A methionine on an exposed loop was the most distinctive residue of this site on a yippee-like protein from flowering plants (Mesangiospermae). The binder was a miniprotein of 85 residues. All structures and binding outcomes described here were computed predictions, and none was measured in an experiment.

Target sequence: MEEVNGLRLYCCSNCRNHVALHDDVISKAFQGKSGRAFLFGHALNVSVGSKEDRELMTGLHTVADVYCSDCKQVLGWKYERAYEESQKYKEGKFVLEKAKIVRENCY

Starting binder: GEEDDEDIEINESPEELIKMVENFKEESEERYNYLMKIIRKYHRRKMRRAGKAGVKLEPEPMSFEEAVETAIKLLREEIEAEKAQ

Predicted starting complex, target first:
């Protein structure tokens, strides 16, 4: 039985809850003030907080903080809306901080 | 604090910066940090032109490629704004 790539997981660094699939990684190349971050197409077992408009370095966005559903650790945010056309590829996507997730050892 | 972003010293003109940034073939931490400096300065200038000087510009993770594109976009907007004088 061959292993499917969608079974490889990222887990909350605090409680090891499953929060994303490897196959849902769009980019690992993001970096910022708090370290590296990964852009995902989907997230698992997360709570999405209140929508807020923020003037980000790439322009105005509506975002919502994203929490682990089990331990409530802030993992990153969801891009709810991008007002710059060049940024619309982020809409509906999750940016999760590398320091807040770990790969493997989830089961 | 927030007024310190007007103390950001970039000696090159927007036109010179575009030429420099367009020639970044390989990323480096130094080049990334320089791009962030350009983006902070010219994004704040854009916000001031739009009457948003009091709004906080928040950090955001970016890839190197996105940082290059964002810097060039802001620099081109600055050049166009200067022509409107």
């Amino acid at each position: 039985m061959e292993e499917v790539n969608g079974l490889r997981l990222y887990c909350c660094s605090n409680c090891r809850n499953h929060v994303a699939l490897h196959d849902d990684v769009i980019s690992k190349a993001f970096q910022g003030k708090s370290g590296r971050a990964f852009l995902f197409g989907h997230a698992l077992n997360v709570s999405v907080g209140s929508k807020e408009d923020r003037e980000l370095m790439t322009g105005l966005h509506t975002v919502a903080d994203v929490y682990c559903s089990d331990c409530k650790q802030v993992l990153g945010w969801k891009y709810e809306r991008a007002y710059e056309e060049s940024q619309k590829y982020k809409e509906g996507k999750f940016v999760l901080e590398k320091a807040k997730i770990v790969r493997e050892n989830c089961y | 604090g927030e007024e310190d972003d007007e103390d950001i010293e970039i000696n090159e003109s927007p036109e010179e910066l575009i030429k420099m940034v367009e020639n970044f073939k390989e990323e480096s931490e130094e080049r990334y940090n320089y791009l962030m400096k350009i983006i902070r300065k010219y994004h704040r200038r854009k916000m001031r032109r739009a009457g948003k000087a009091g709004v906080k510009l928040e950090p955001e993770p970016m890839s190197f490629e996105e940082a290059v594109e964002t810097a060039i976009k802001l620099l081109r907007e600055e050049i166009e704004a200067e022509k409107a004088q």

That methionine, target M57, lay against the binder's second helix and the long loop that followed it. The loop paired its backbone with the target's, while the third helix made mostly polar contacts. Each variant was compared with the parent sequence, meaning the best design up to that point.

## Variant 1: E58→Y

Swapping E58→Y in the binder's loop left predicted affinity about the same. The tyrosine kept the glutamate's contact with target R54 and its backbone hydrogen bonds to target E55 and M57. It also reached target L56, without evident benefit, and the parent sequence stayed.

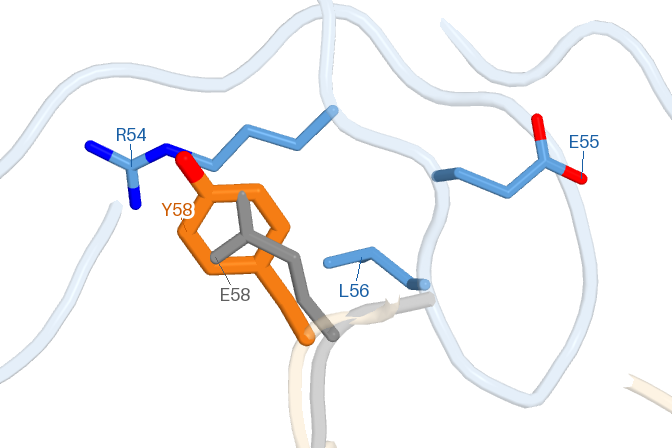
E58→Y, with the old side chain in gray, the new one in orange and target R54, E55 and L56 in blue. Throughout, dashed lines are the polar contacts of just the one model drawn; a bond that most other predictions lack is treated as absent in the text.

## Variant 2: E58→L

With E58→L at the same position, computed binding went down sharply. The binder could no longer be placed reliably on the target. Since tyrosine had been tolerated, loss of charge alone seemed an unlikely cause, and the contacts offered no other.

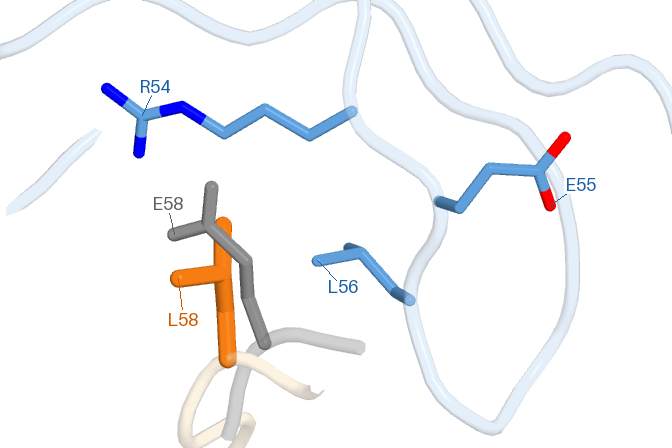
E58→L beside target R54, E55 and L56.

## Variant 3: E66→D

The swap E66→D in the third helix gave a better predicted binder, which became the parent sequence. The glutamate had touched target T58, hydrogen-bonded to Q87 and Y89, and formed a salt bridge with K90. Aspartate, a methylene shorter, kept only the bond to Y89, while binder E60 gained contact with target W77. The shorter acid may have suited a region where E60 already paired with target K90.

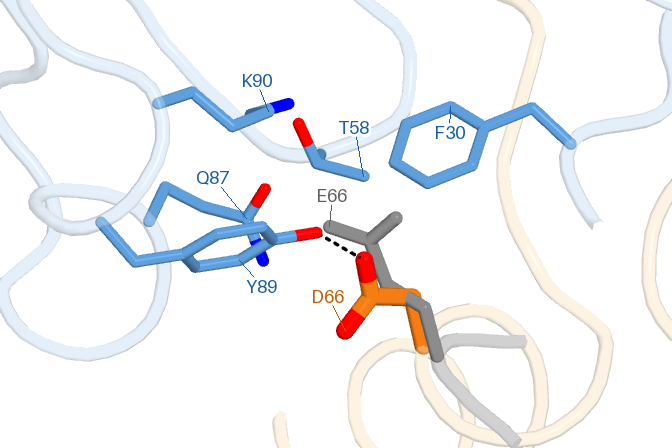
E66→D with target T58, Q87, Y89 and K90.

## Variant 4: L57→Y

Predicted affinity was far lower after L57→Y in the binder's loop. The leucine had rested against target E55, L56 and M57, whereas the variant had no dependable bound structure. A larger, rigid ring probably did not fit that space.

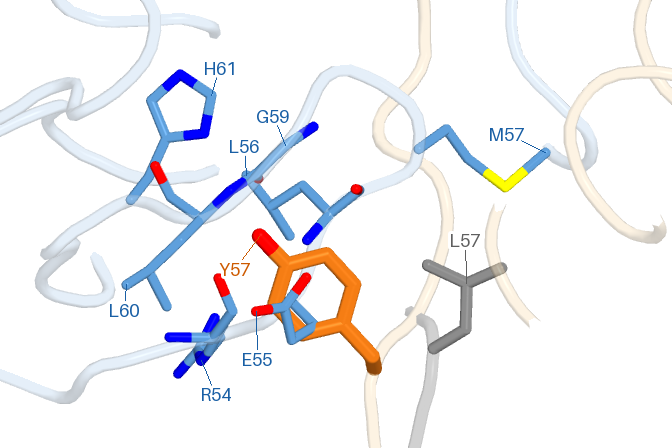
L57→Y laid onto the parent's pose, near target E55, L56 and M57.

## Variant 5: R40→K and M62→R

Together, R40→K in the second helix and M62→R in the loop were predicted to destabilize the complex severely. Both original residues had leaned on target M57, and binder M62 also on target T58. The variant's placement was uncertain. Putting a charge in place of a nonpolar methionine was a plausible cause, but the swaps were not separated.

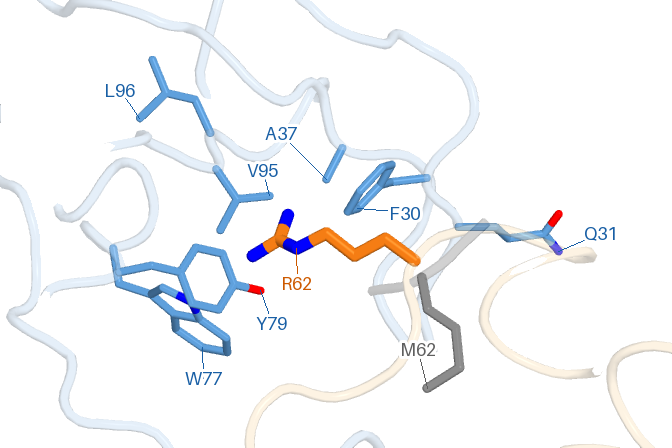
M62→R laid onto the parent's pose, near target F30, Q31, W77 and Y79.

## Variant 6: L57→S and M62→W

The loop swaps L57→S and M62→W made a much poorer predicted binder. Both parent side chains had pressed against target M57, and no convincing complex emerged without them. Serine removed nonpolar surface and tryptophan added bulk, so either could have spoiled the fit.

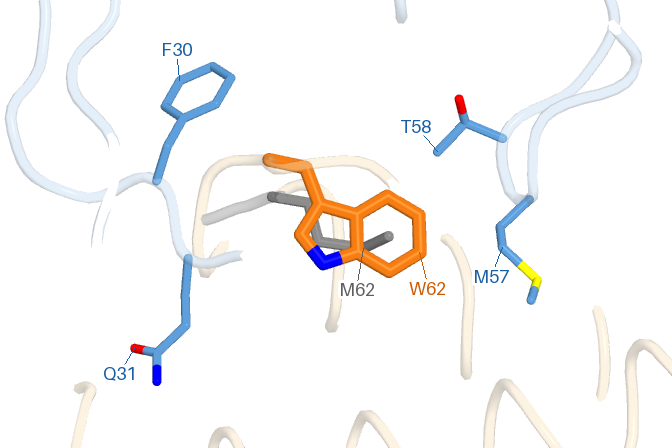
M62→W with target F30, Q31, M57 and T58.

## Variant 7: H43→R and P61→G

When H43→R in the second helix was combined with P61→G in the loop, computed binding fell steeply. The histidine had hydrogen-bonded to target E55 and the backbone of M57, and the proline had nestled against target F30, A37 and W77. The variant gave no trustworthy arrangement, and this pairing could not apportion the loss.

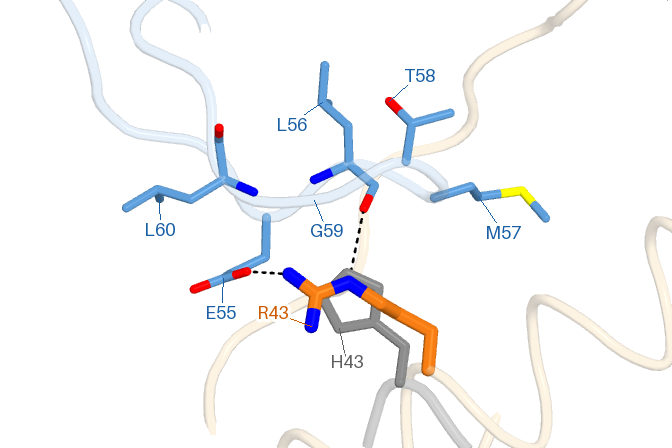
H43→R beside the target stretch from E55 to L60.

## Variant 8: P61→Y

On its own, P61→Y lowered predicted affinity greatly. The tyrosine kept the proline's partners and spread onto target Q31, G32, G35, R36 and E97. However, binder E58 lost its backbone bond to target M57, and binder E60 left target W77. The bulky ring apparently won its contacts by displacing the rest of the loop.

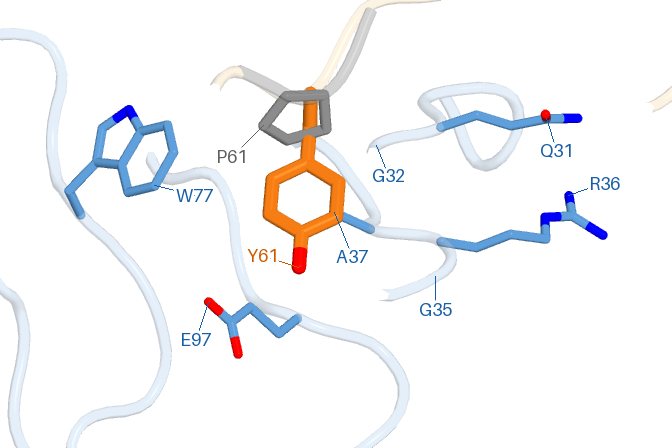
P61→Y among target Q31, G32, G35, R36, A37, W77 and E97.

## Variant 9: M47→L

Computed binding went up with M47→L in the second helix, and the swap was carried forward. Leucine lay against target E55 as methionine had, while binder H43 stopped packing against target M57. The contacts did not explain the gain, although a less flexible side chain may have cost less to immobilize.

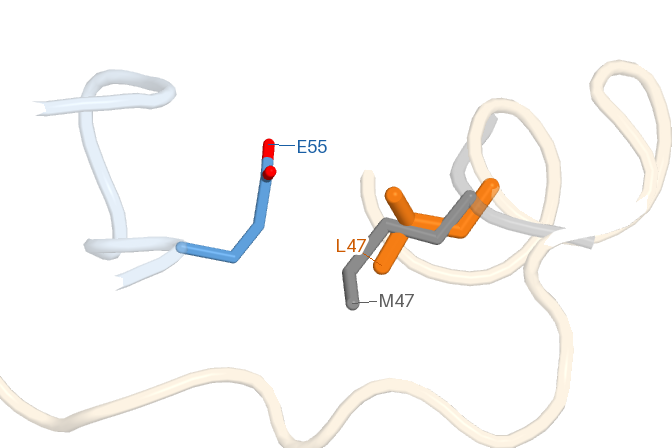
M47→L next to target E55.

## Variant 10: I39→L

The swap I39→L, also in the second helix, produced a poorer predicted binder. Both isomers touched target M57, but binder E60 lost its contact with that methionine. Moving the side chain's branch point may have altered the packing around it.

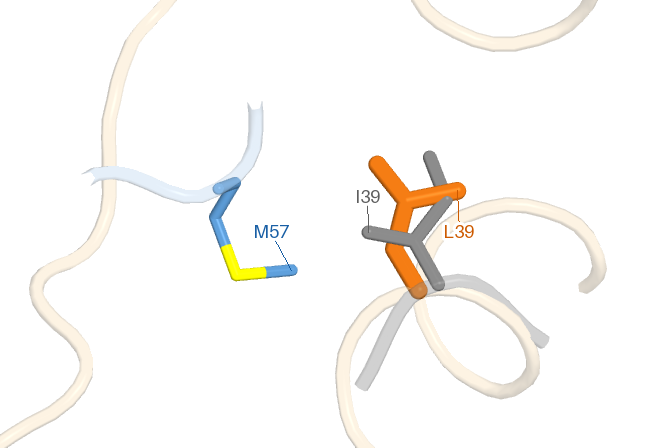
I39→L next to target M57.

## Variant 11: D66→E

Restoring glutamate with D66→E was predicted to destabilize the complex. In this parent, the aspartate hydrogen-bonded to target Q87 and Y89 and lay against Y89. Glutamate kept the bonds but traded that packing for contact with target T58 and a salt bridge to K90. As before, the shorter acid did better despite lacking the salt bridge.

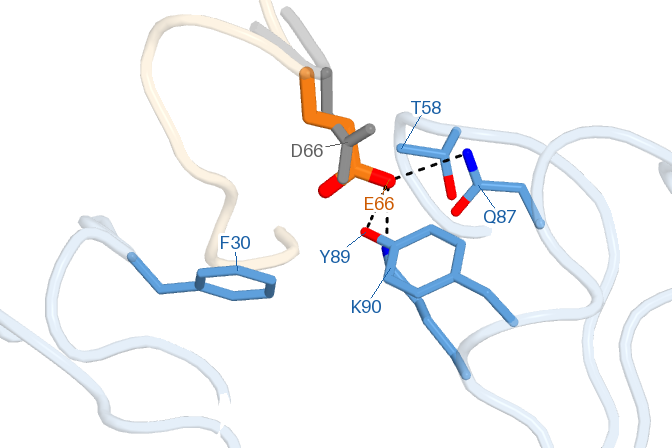
D66→E with target T58, Q87, Y89 and K90.

## Variant 12: Y32→F and S63→P

Pairing Y32→F in the second helix with S63→P in the loop raised predicted affinity, and both entered the parent sequence. Phenylalanine stayed against target Q31 but gave up the hydrogen bond to its backbone. Proline touched target A29 as well as F30, and binder P61 gained contact with target Q31. The new proline may have stiffened the loop, though neither swap was tested alone.

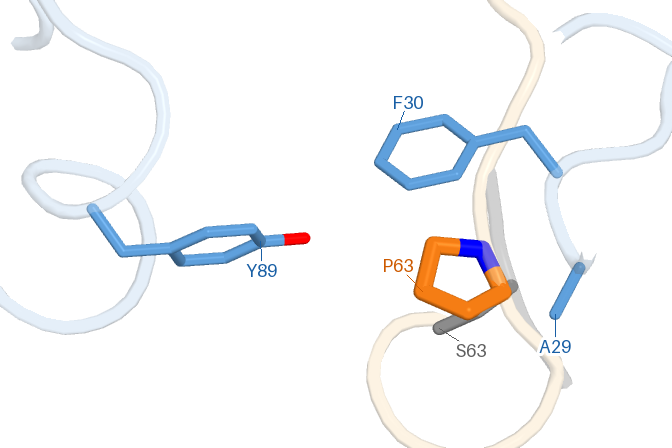
S63→P with target A29, F30 and Y89.

## Variant 13: L57→Q and P63→G

After the loop swaps L57→Q and P63→G, computed binding dropped a long way. Glutamine kept contact with target M57 but lost E55, and glycine only grazed target A29 and F30. Binder H43 also lost its hydrogen bonds to target E55 and M57. The pair seemed to loosen both ends of the bound loop.

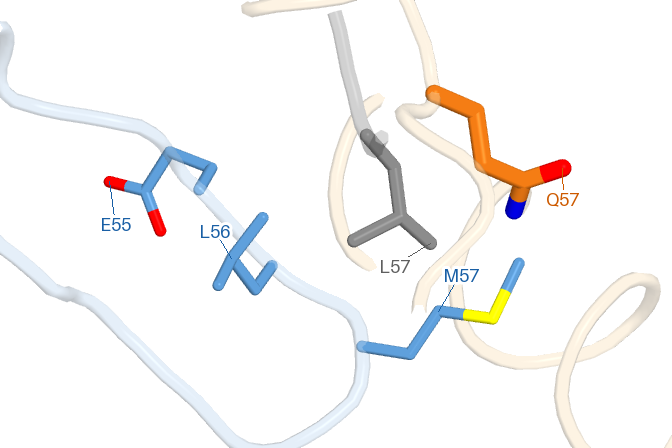
L57→Q beside target E55, L56 and M57.

## Variant 14: E82→R

The charge reversal E82→R made no appreciable difference to predicted affinity and was not kept. Near the end of the third helix, neither side chain made lasting contact with the target.

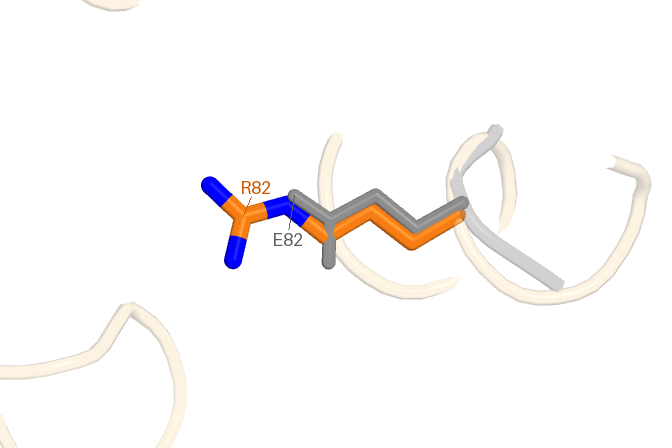
E82→R, with no target residue close enough to be drawn.

## Variant 15: P61→G

Tested alone, P61→G gave a far poorer predicted binder. The proline had fitted against target F30, Q31, A37 and W77, whereas glycine merely brushed A29, F30 and Q31. The backbone bond of binder M62 moved from target Q31 to A29, and binder E60 paired with Q31 instead. Without the ring, the loop appeared to slip out of register.

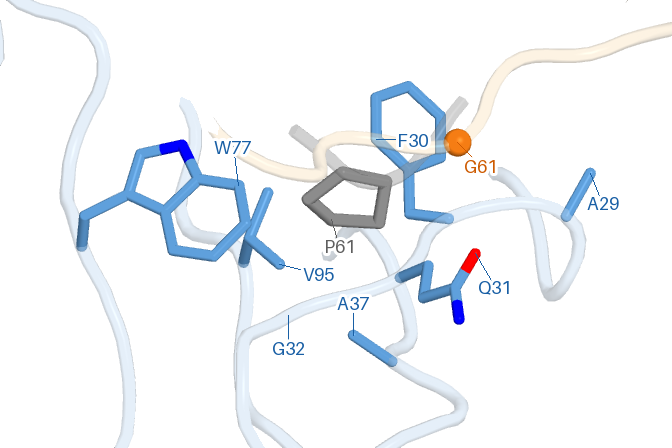
P61→G with target A29, F30, Q31, A37 and W77.

## Variant 16: H43→Y

Computed binding held roughly level with H43→Y in the second helix, so the parent sequence remained. Tyrosine still hydrogen-bonded to target E55, added packing against M57 and G59, and bonded to the backbone of target L60 instead of M57. One polar aromatic ring seemed able to stand in for another.

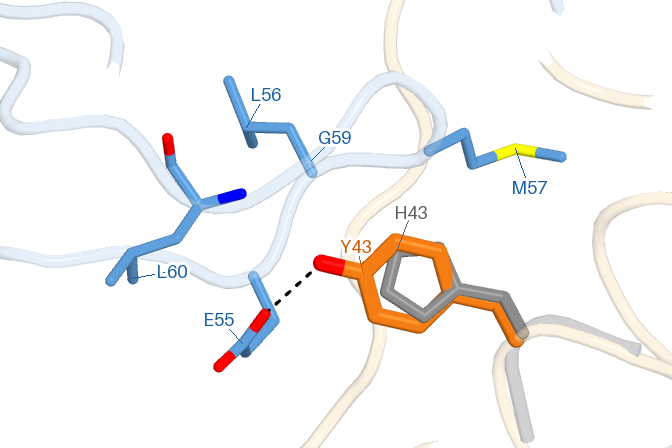
H43→Y with target E55, M57, G59 and L60.

## Variant 17: F32→N and P61→L

With F32→N in the second helix and P61→L in the loop, predicted affinity was lower. Asparagine replaced packing against target Q31 with a hydrogen bond. Leucine kept most of the proline's partners but exchanged target A37 for G32, and binder E60 lost target W77. Leucine may have been a partial substitute for proline, but either swap could have caused the decline.

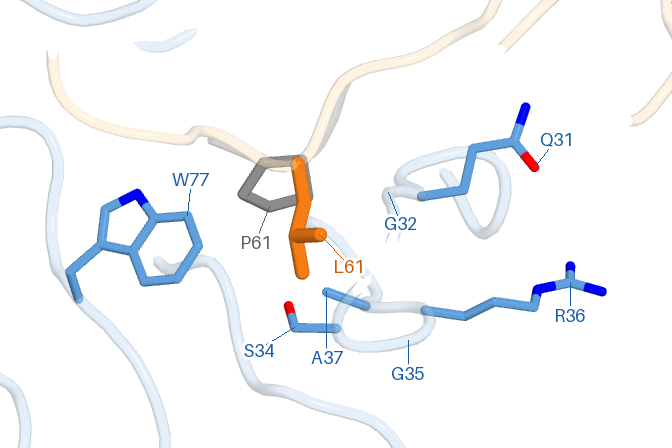
P61→L with target Q31, G32, A37 and W77.

## Variant 18: E69→R

The third-helix swap E69→R was predicted neither to stabilize nor to destabilize the complex appreciably, and was not adopted. Arginine settled against target S86, which glutamate had hardly reached, but this peripheral contact apparently added little.

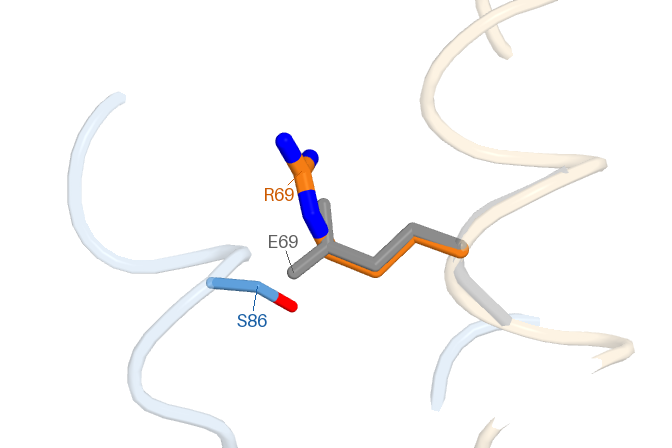
E69→R next to target S86.

## The resulting design

Variant 12 was the best overall, carrying Y32→F, M47→L, S63→P and E66→D. It was a far better predicted binder than the start, and its interface was modelled with confidence.

Final binder: GEEDDEDIEINESPEELIKMVENFKEESEERFNYLMKIIRKYHRRKLRRAGKAGVKLEPEPMPFEDAVETAIKLLREEIEAEKAQ

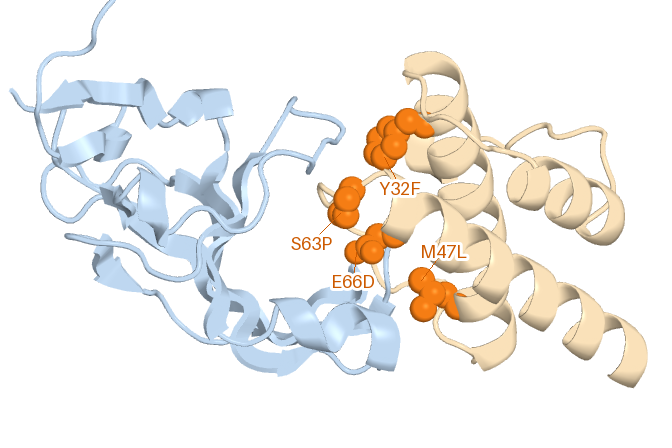
The whole final complex, with the target in pale blue, the binder in pale orange and side chains that differ from the start as orange spheres.

## What the target favored

The predictions favored a closely fitted binder loop, with the backbone at positions 58 and 62 hydrogen-bonded to the target's. Proline at 61, against target F30, A37 and W77, was the clearest preference, since both glycine and tyrosine were heavily penalized. Around target M57, the preferred binder residues were the medium-sized nonpolar I39, L57 and M62, although M62 was changed only in pairs. Leucine was favored at 47, as was the combination of F32 and P63.

Among the binder's polar positions, the predictions favored a hydrogen-bonding ring at 43 and a short acid at 66, facing target Y89. Binder E60 formed a salt bridge with target K90, as did binder K46 and K73 with target E84, but these were never varied. Charge reversals at 69 and 82 gained nothing. The swaps to avoid were mostly in the loop: leucine at 58, bulky rings at 57 or 61, glycine in place of proline and, on the evidence of paired swaps, polar residues at 57 and charge or bulk at 62.